The target is a Sel1 repeat family protein from Mortierellaceae, and the sequence here may be just one domain of it.

Target sequence: MEWYLKAASQGCAAAQINIGVLYEQGHGVPQDYAQAADWYFRAARHGLVDAQHNIGVFFELGQGLPQDYSKAMEWYQKAAEKGHLGSRERLVALKEQGHGVRKDTKKQGILRRFFN

The site is a stretch of helical surface with its adjoining loops, mixing hydrophobic and charged side chains. The binder is an antibody Fv, made of heavy and light variable domains.

Starting design: VH: EVQLQQSGPELVQPGASVKISCKTSGYNFTSNKMHWVKQSHGKSLEWIGGIDPFNGKTSYKQSFKDKATLTVDKSSSTAYMELNSLTSEDSAVYYCATNSFKYWGQGTLVTVSA VL: DILLTQSPAILSVSPGERVSFSCRASQSVISLLHWFQQRINGSPRLLIEYGEDLVSGIPSRFSGSGSGTDFTLTINSVESEDIADYYCQQSYKTPLTFGSGTKLEIK

Numbering runs sequentially along each chain rather than by an antibody scheme. Binder residues are marked heavy or light, and all others belong to the target. Every structure and outcome here is a computed prediction, with no assay behind it.

At the start, the light chain lies against the target's F41, F59, W75 and neighbouring residues, while the heavy chain reaches D68, S70 and the loop around G100.

The first variant is light S91→D, in CDR-L3, where the serine hydrogen-bonds to the target's K71. How would you rate it: does it help, hurt or do nothing?

Prediction: It helps. The aspartate forms a salt bridge with K71, and a negative charge probably suits the lysine better than a neutral hydroxyl does. This becomes the best design so far.

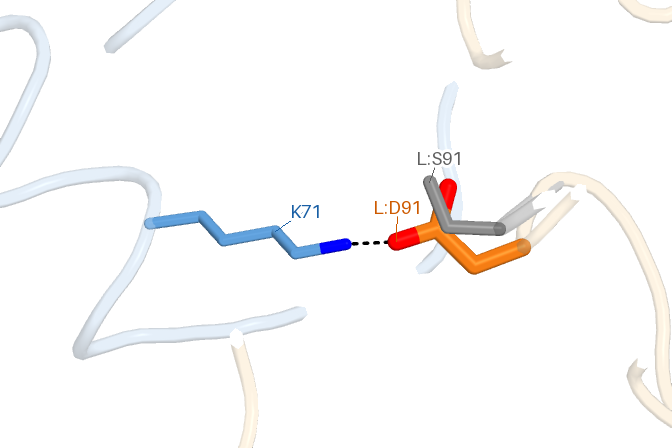
Light S91→D beside target K71, with the old side chain gray, the new one orange and target residues blue. Only one of the repeated predictions is pictured each time, with dashes for its possible hydrogen bonds; only those that persist from model to model count as bonds in the text.

Heavy S31, in CDR-H1, grazes the target's S70 and H99, heavy K33 brushes Q67, and light Y92 rests on P66. Does heavy S31→G + heavy K33→Y + light Y92→L reduce affinity?

Prediction: Yes, affinity seems to fall sharply. The glycine backbone hydrogen-bonds to S70, but the tyrosine finds no stable partner and the leucine only skims G64 to P66. Looser contact with that loop may outweigh new bonds elsewhere, though no single replacement can be blamed. None is kept.

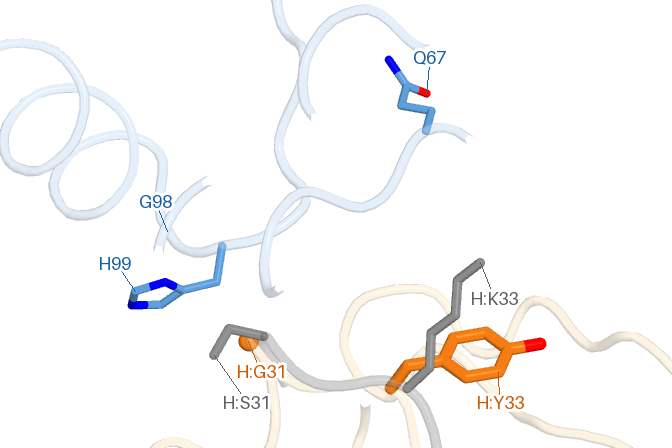
Heavy S31→G + heavy K33→Y with target Q67, G98 and H99.

Light S31, in CDR-L1, lies against F41 and hydrogen-bonds to R45, while heavy S31 has only its faint contacts with S70 and H99. If the best design so far acquires heavy S31→G + light S31→A, which way does binding move?

Prediction: Upward, most likely. The alanine stays against F41 but gives up the bond to R45, and the glycine just grazes S70 and G100. These contacts do not explain the gain, although a methyl group may suit the aromatic ring better than a hydroxyl. Both replacements are carried forward.

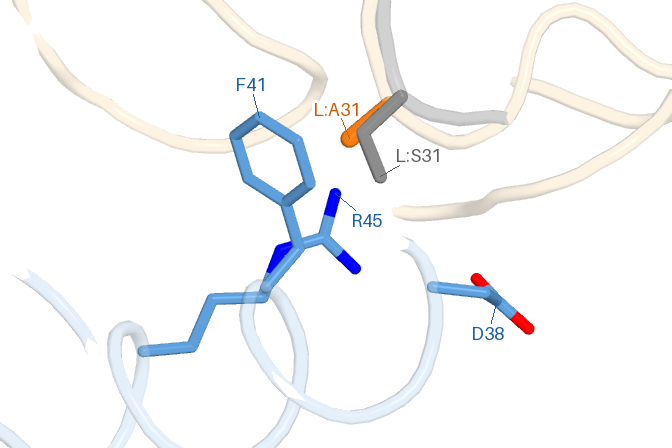
Light S31→A with target D38, F41 and R45.

Heavy F54, in CDR-H2, now leans on the target's H99. Which binds more tightly, the heavy F54→K variant or the best design so far?

Prediction: Neither; they look equivalent. The lysine hydrogen-bonds to the backbone of Q97, so a polar contact apparently stands in for the ring's packing at an even trade. The phenylalanine stays.

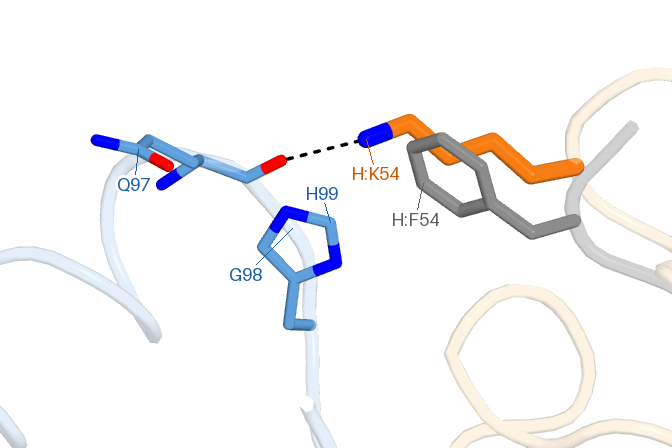
Heavy F54→K with target Q97, G98 and H99.

Heavy K33 lightly touches Q67 and D68, heavy F54 meets H99, and light A31 sits against F41. Does heavy K33→P + heavy F54→I + light A31→W help, hurt or change nothing?

Prediction: It hurts badly. The isoleucine still meets H99, while the proline has no lasting contact. The tryptophan spreads across D38, F41, I55, F59 and L65 and hydrogen-bonds to the backbone of A37. Yet heavy N99 loses its bonds to D68 and S70, and light I30 leaves A34. The large ring may shift the binder, or the proline may distort its loop. The set is dropped.

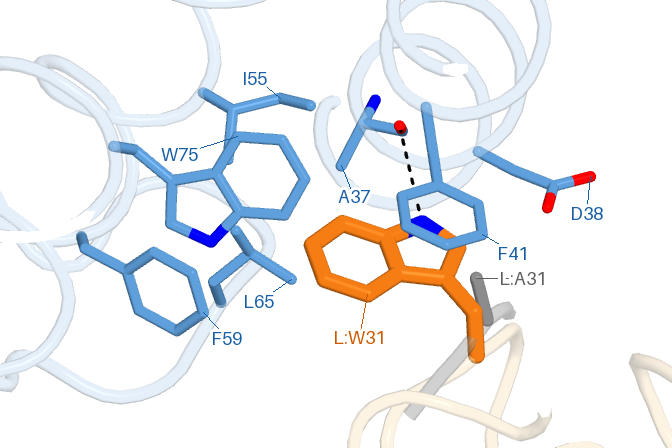
Light A31→W with target A37, D38, F41, I55, F59, L65 and W75.

Heavy N28, in CDR-H1, lies along G100 and V101 and hydrogen-bonds to the V101 backbone. Light I30 covers A34, A37, D38 and F41. Is affinity reduced by heavy N28→E + light I30→W?

Prediction: Yes, it seems to drop steeply. The glutamate touches V101 without the hydrogen bond. The tryptophan lies over A34, Q35 and D38, away from A37 and F41, and light L32 loses F59. Polar contacts also rearrange, which suggests that the light chain sits less snugly on the hydrophobic patch. Neither replacement is kept.

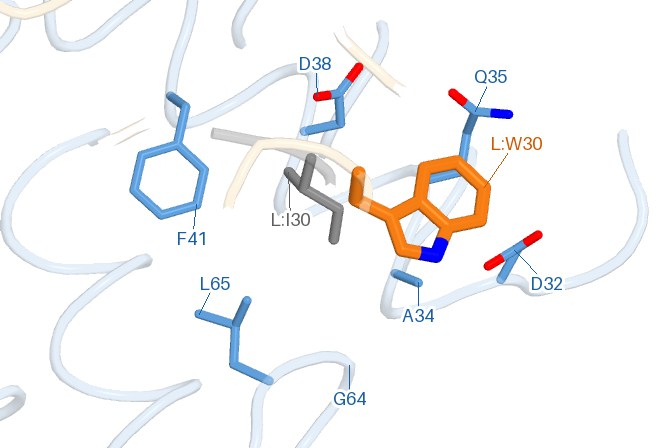
Light I30→W with target A34, Q35, D38, F41 and nearby residues.

Heavy G26 has no regular contact with the target, and heavy N28 holds G100 and V101 as before. Suppose the best design so far takes on heavy G26→A + heavy N28→E: where does binding go?

Prediction: Probably nowhere; it stays flat. The alanine brushes K103 and D104, and the glutamate skims G100 and V101. Since the glutamate is tolerated here, light I30→W becomes the likelier cause of the previous loss, though it is never tried alone. The best design so far is unchanged.

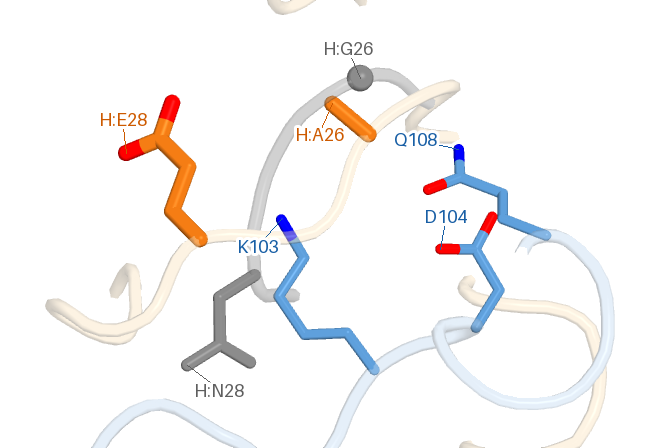
Heavy G26→A + heavy N28→E with target K103, D104 and Q108, the old binder laid onto the new pose.

Heavy N32 grazes S70, heavy F54 rests on H99, and heavy N99, in CDR-H3, hydrogen-bonds to D68 and S70. Compare heavy N32→L + heavy F54→K + heavy N99→Y with the best design so far: which holds the target more tightly?

Prediction: The variant does. The leucine settles against G100 and V101, and the tyrosine contacts S70, E74 and V101 while hydrogen-bonding to E74. The lysine only brushes Q97 to H99. Heavy K102 also gains a salt bridge to E74, and light Y50 a hydrogen bond to W75. Because heavy F54→K alone looks neutral, the likely source of the gain is the leucine and tyrosine closing around V101, with their shares unresolved. All three are carried forward.

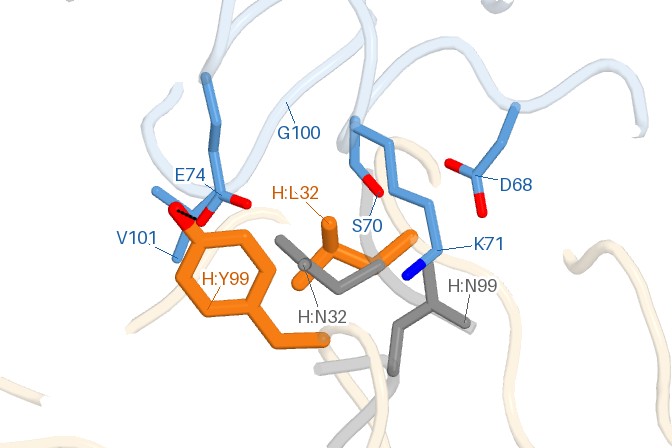
Heavy N32→L + heavy N99→Y with target D68, S70, K71, E74, G100 and V101.

Heavy N28 now hydrogen-bonds to the backbone at G98, G100 and V101 and lies against R102 and K103. Heavy K54 skims Q97 to H99, and light D91 pairs with K71. How do you rate heavy N28→Y + heavy K54→H + light D91→E: helpful, harmful or neutral?

Prediction: Harmful. The glutamate keeps the salt bridge and the histidine rests on H99, but the tyrosine merely grazes G100 and R102. Losing the small amide's hold on the loop backbone is a plausible cause, though the other replacements may contribute. The variant is set aside.

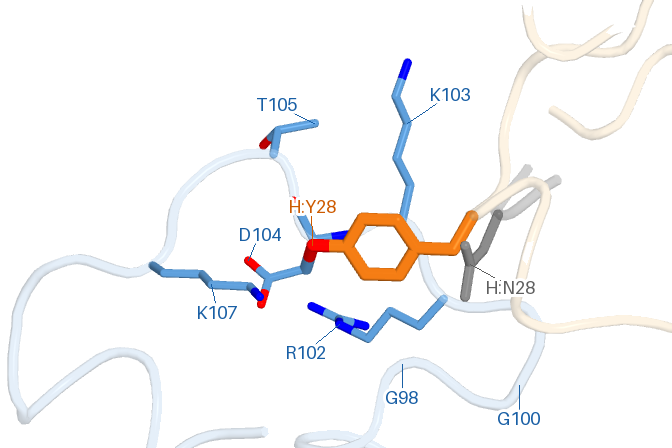
Heavy N28→Y with target G98, G100, R102, K103 and nearby residues.

Heavy L32 sits against G100 and V101, and heavy S100, in CDR-H3, lightly touches D68, S70 and K71. Does heavy L32→I + heavy S100→R lower affinity?

Prediction: Yes, it seems to decrease. The arginine gains a salt bridge to E74, a hydrogen bond to S70 and contact with K71, and the isoleucine meets S70 and V101. However, heavy G31 loses its backbone hydrogen bond to G100, and heavy N28 leaves R102 and K103. The new charge pair apparently cannot make up for a looser hold on the loop. Neither is kept.

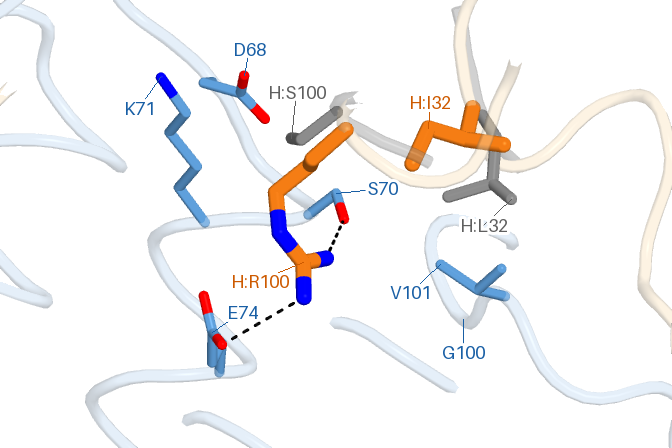
Heavy L32→I + heavy S100→R with target D68, S70, K71, E74, G100 and V101.

Light D91 still makes its salt bridge with K71. If the best design so far acquires light D91→V, which direction does binding take?

Prediction: Far downward, most likely. No reliable bound arrangement emerges, so new contacts cannot be described. Valine offers neither serine's hydrogen bond nor aspartate's charge, and presumably leaves K71 without a partner. The aspartate stays.

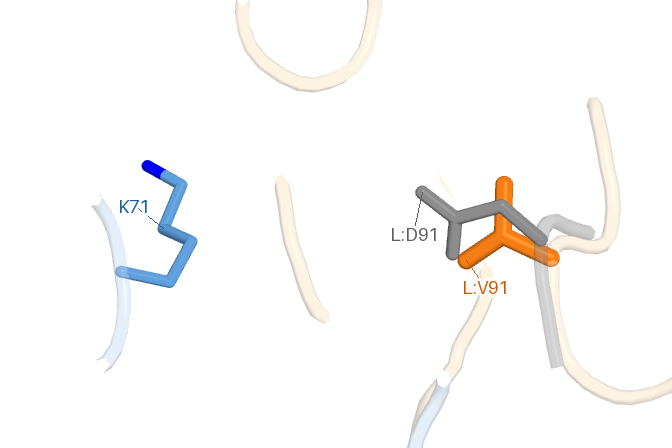
Light D91→V with target K71.

Heavy G31 shares a backbone hydrogen bond with G100, and light D91 pairs with K71. Which is the tighter binder, heavy G31→S + light D91→V or the best design so far?

Prediction: The best design so far, by a wide margin. Again the variant cannot be placed on the target with confidence. The valine does this by itself, so we learn little about the serine except that it brings no rescue. Both are discarded.

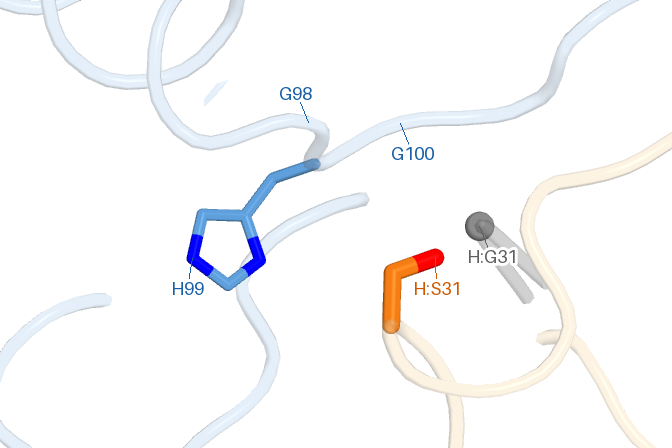
Heavy G31→S with target G98, H99 and G100.

Heavy L32 contacts G100 and V101. Does heavy L32→F help, hurt or leave things as they are?

Prediction: It hurts. The ring keeps both contacts and adds S70, but the bonds from heavy G31 to G100 and from light Y50 to W75 disappear, and heavy N28 leaves R102. The isoleucine variant also loses the G100 bond, so leucine's particular shape may let CDR-H1 lie close to the target loop. It is retained.

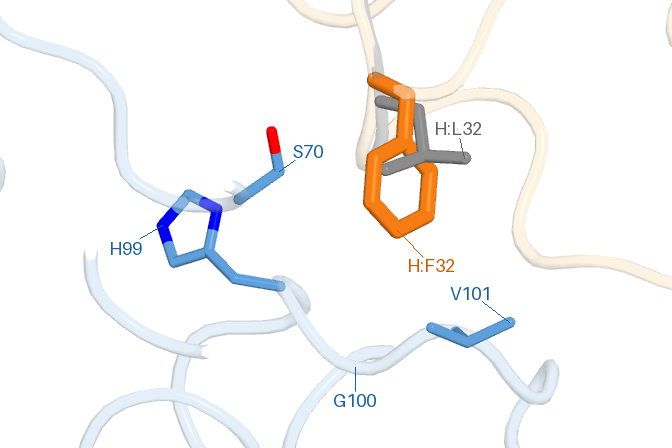
Heavy L32→F with target S70, H99, G100 and V101.

Light Y50, in CDR-L2, nestles among F41, F59 and W75, hydrogen-bonds to W75, and bonds to R45 through its backbone. Does light Y50→V weaken affinity?

Prediction: Yes, and the decrease seems large. The valine keeps the backbone bond and still touches W75, but loses F41, F59 and the hydrogen bond to W75. It is probably too short to fill this aromatic cluster, and polar gains elsewhere do not compensate. The tyrosine stays.

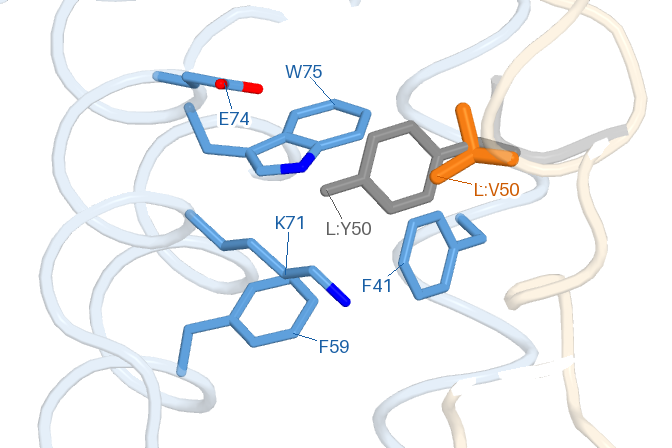
Light Y50→V with target F41, F59, K71, E74 and W75.

Light A31 rests against F41. Were the best design so far to acquire light A31→I, which way would binding move?

Prediction: Downward, most likely. The isoleucine touches both F41 and R45, but light I30 loses A37 and light Y50 loses F41. The added bulk seems to crowd out its neighbours, as may also happen with tryptophan here. The alanine stays.

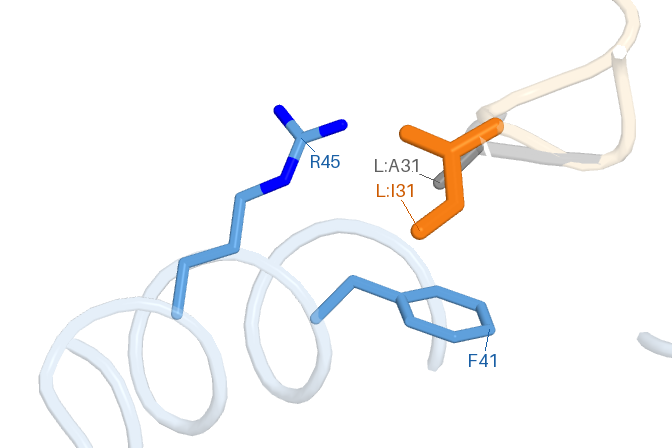
Light A31→I with target F41 and R45.

The overall best design carries heavy S31→G + N32→L + F54→K + N99→Y and light S31→A + S91→D. It is predicted to bind far better than the start, with a confidently modelled interface.

Final design: VH: EVQLQQSGPELVQPGASVKISCKTSGYNFTGLKMHWVKQSHGKSLEWIGGIDPKNGKTSYKQSFKDKATLTVDKSSSTAYMELNSLTSEDSAVYYCATYSFKYWGQGTLVTVSA VL: DILLTQSPAILSVSPGERVSFSCRASQSVIALLHWFQQRINGSPRLLIEYGEDLVSGIPSRFSGSGSGTDFTLTINSVESEDIADYYCQQDYKTPLTFGSGTKLEIK

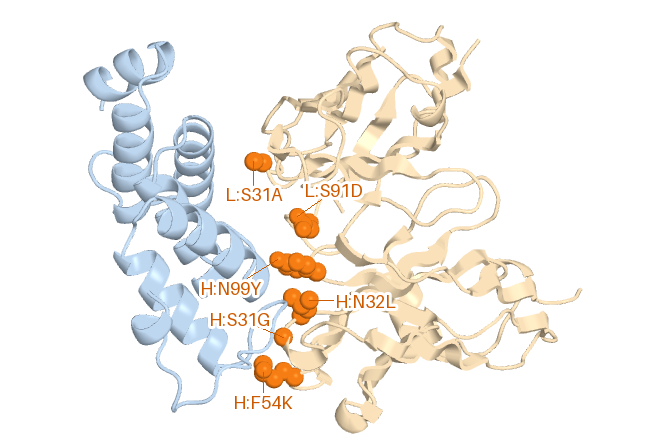
The whole final complex, with the target pale blue, the binder pale orange and the side chains that differ from the start as orange spheres.

What, then, does this target want? On the light chain, the predictions favor aspartate at 91 to pair with the target's K71, and tyrosine at 50 to fill the space among F41, F59 and W75. Around F41 they favor a small residue at light 31, flanked by light I30 and light L32. Light E52 supplies a salt bridge to R45, although it is never varied.

On the heavy chain, they favor a close fit to the target's G98 to K103 loop, with asparagine at 28 and glycine at 31 bonding to its backbone, and leucine at 32 and tyrosine at 99 enclosing V101. Heavy Y99 and heavy K102 also engage E74. Several of these preferences rest on grouped replacements and are correspondingly less certain. Heavy 54 appears to accept either phenylalanine or lysine.

The predictions argue against valine at light 50 or 91, against extra bulk at light 31 or heavy 32, and probably against tryptophan at light 30. Above all, they discourage any new contact that comes at the cost of those its neighbours already make.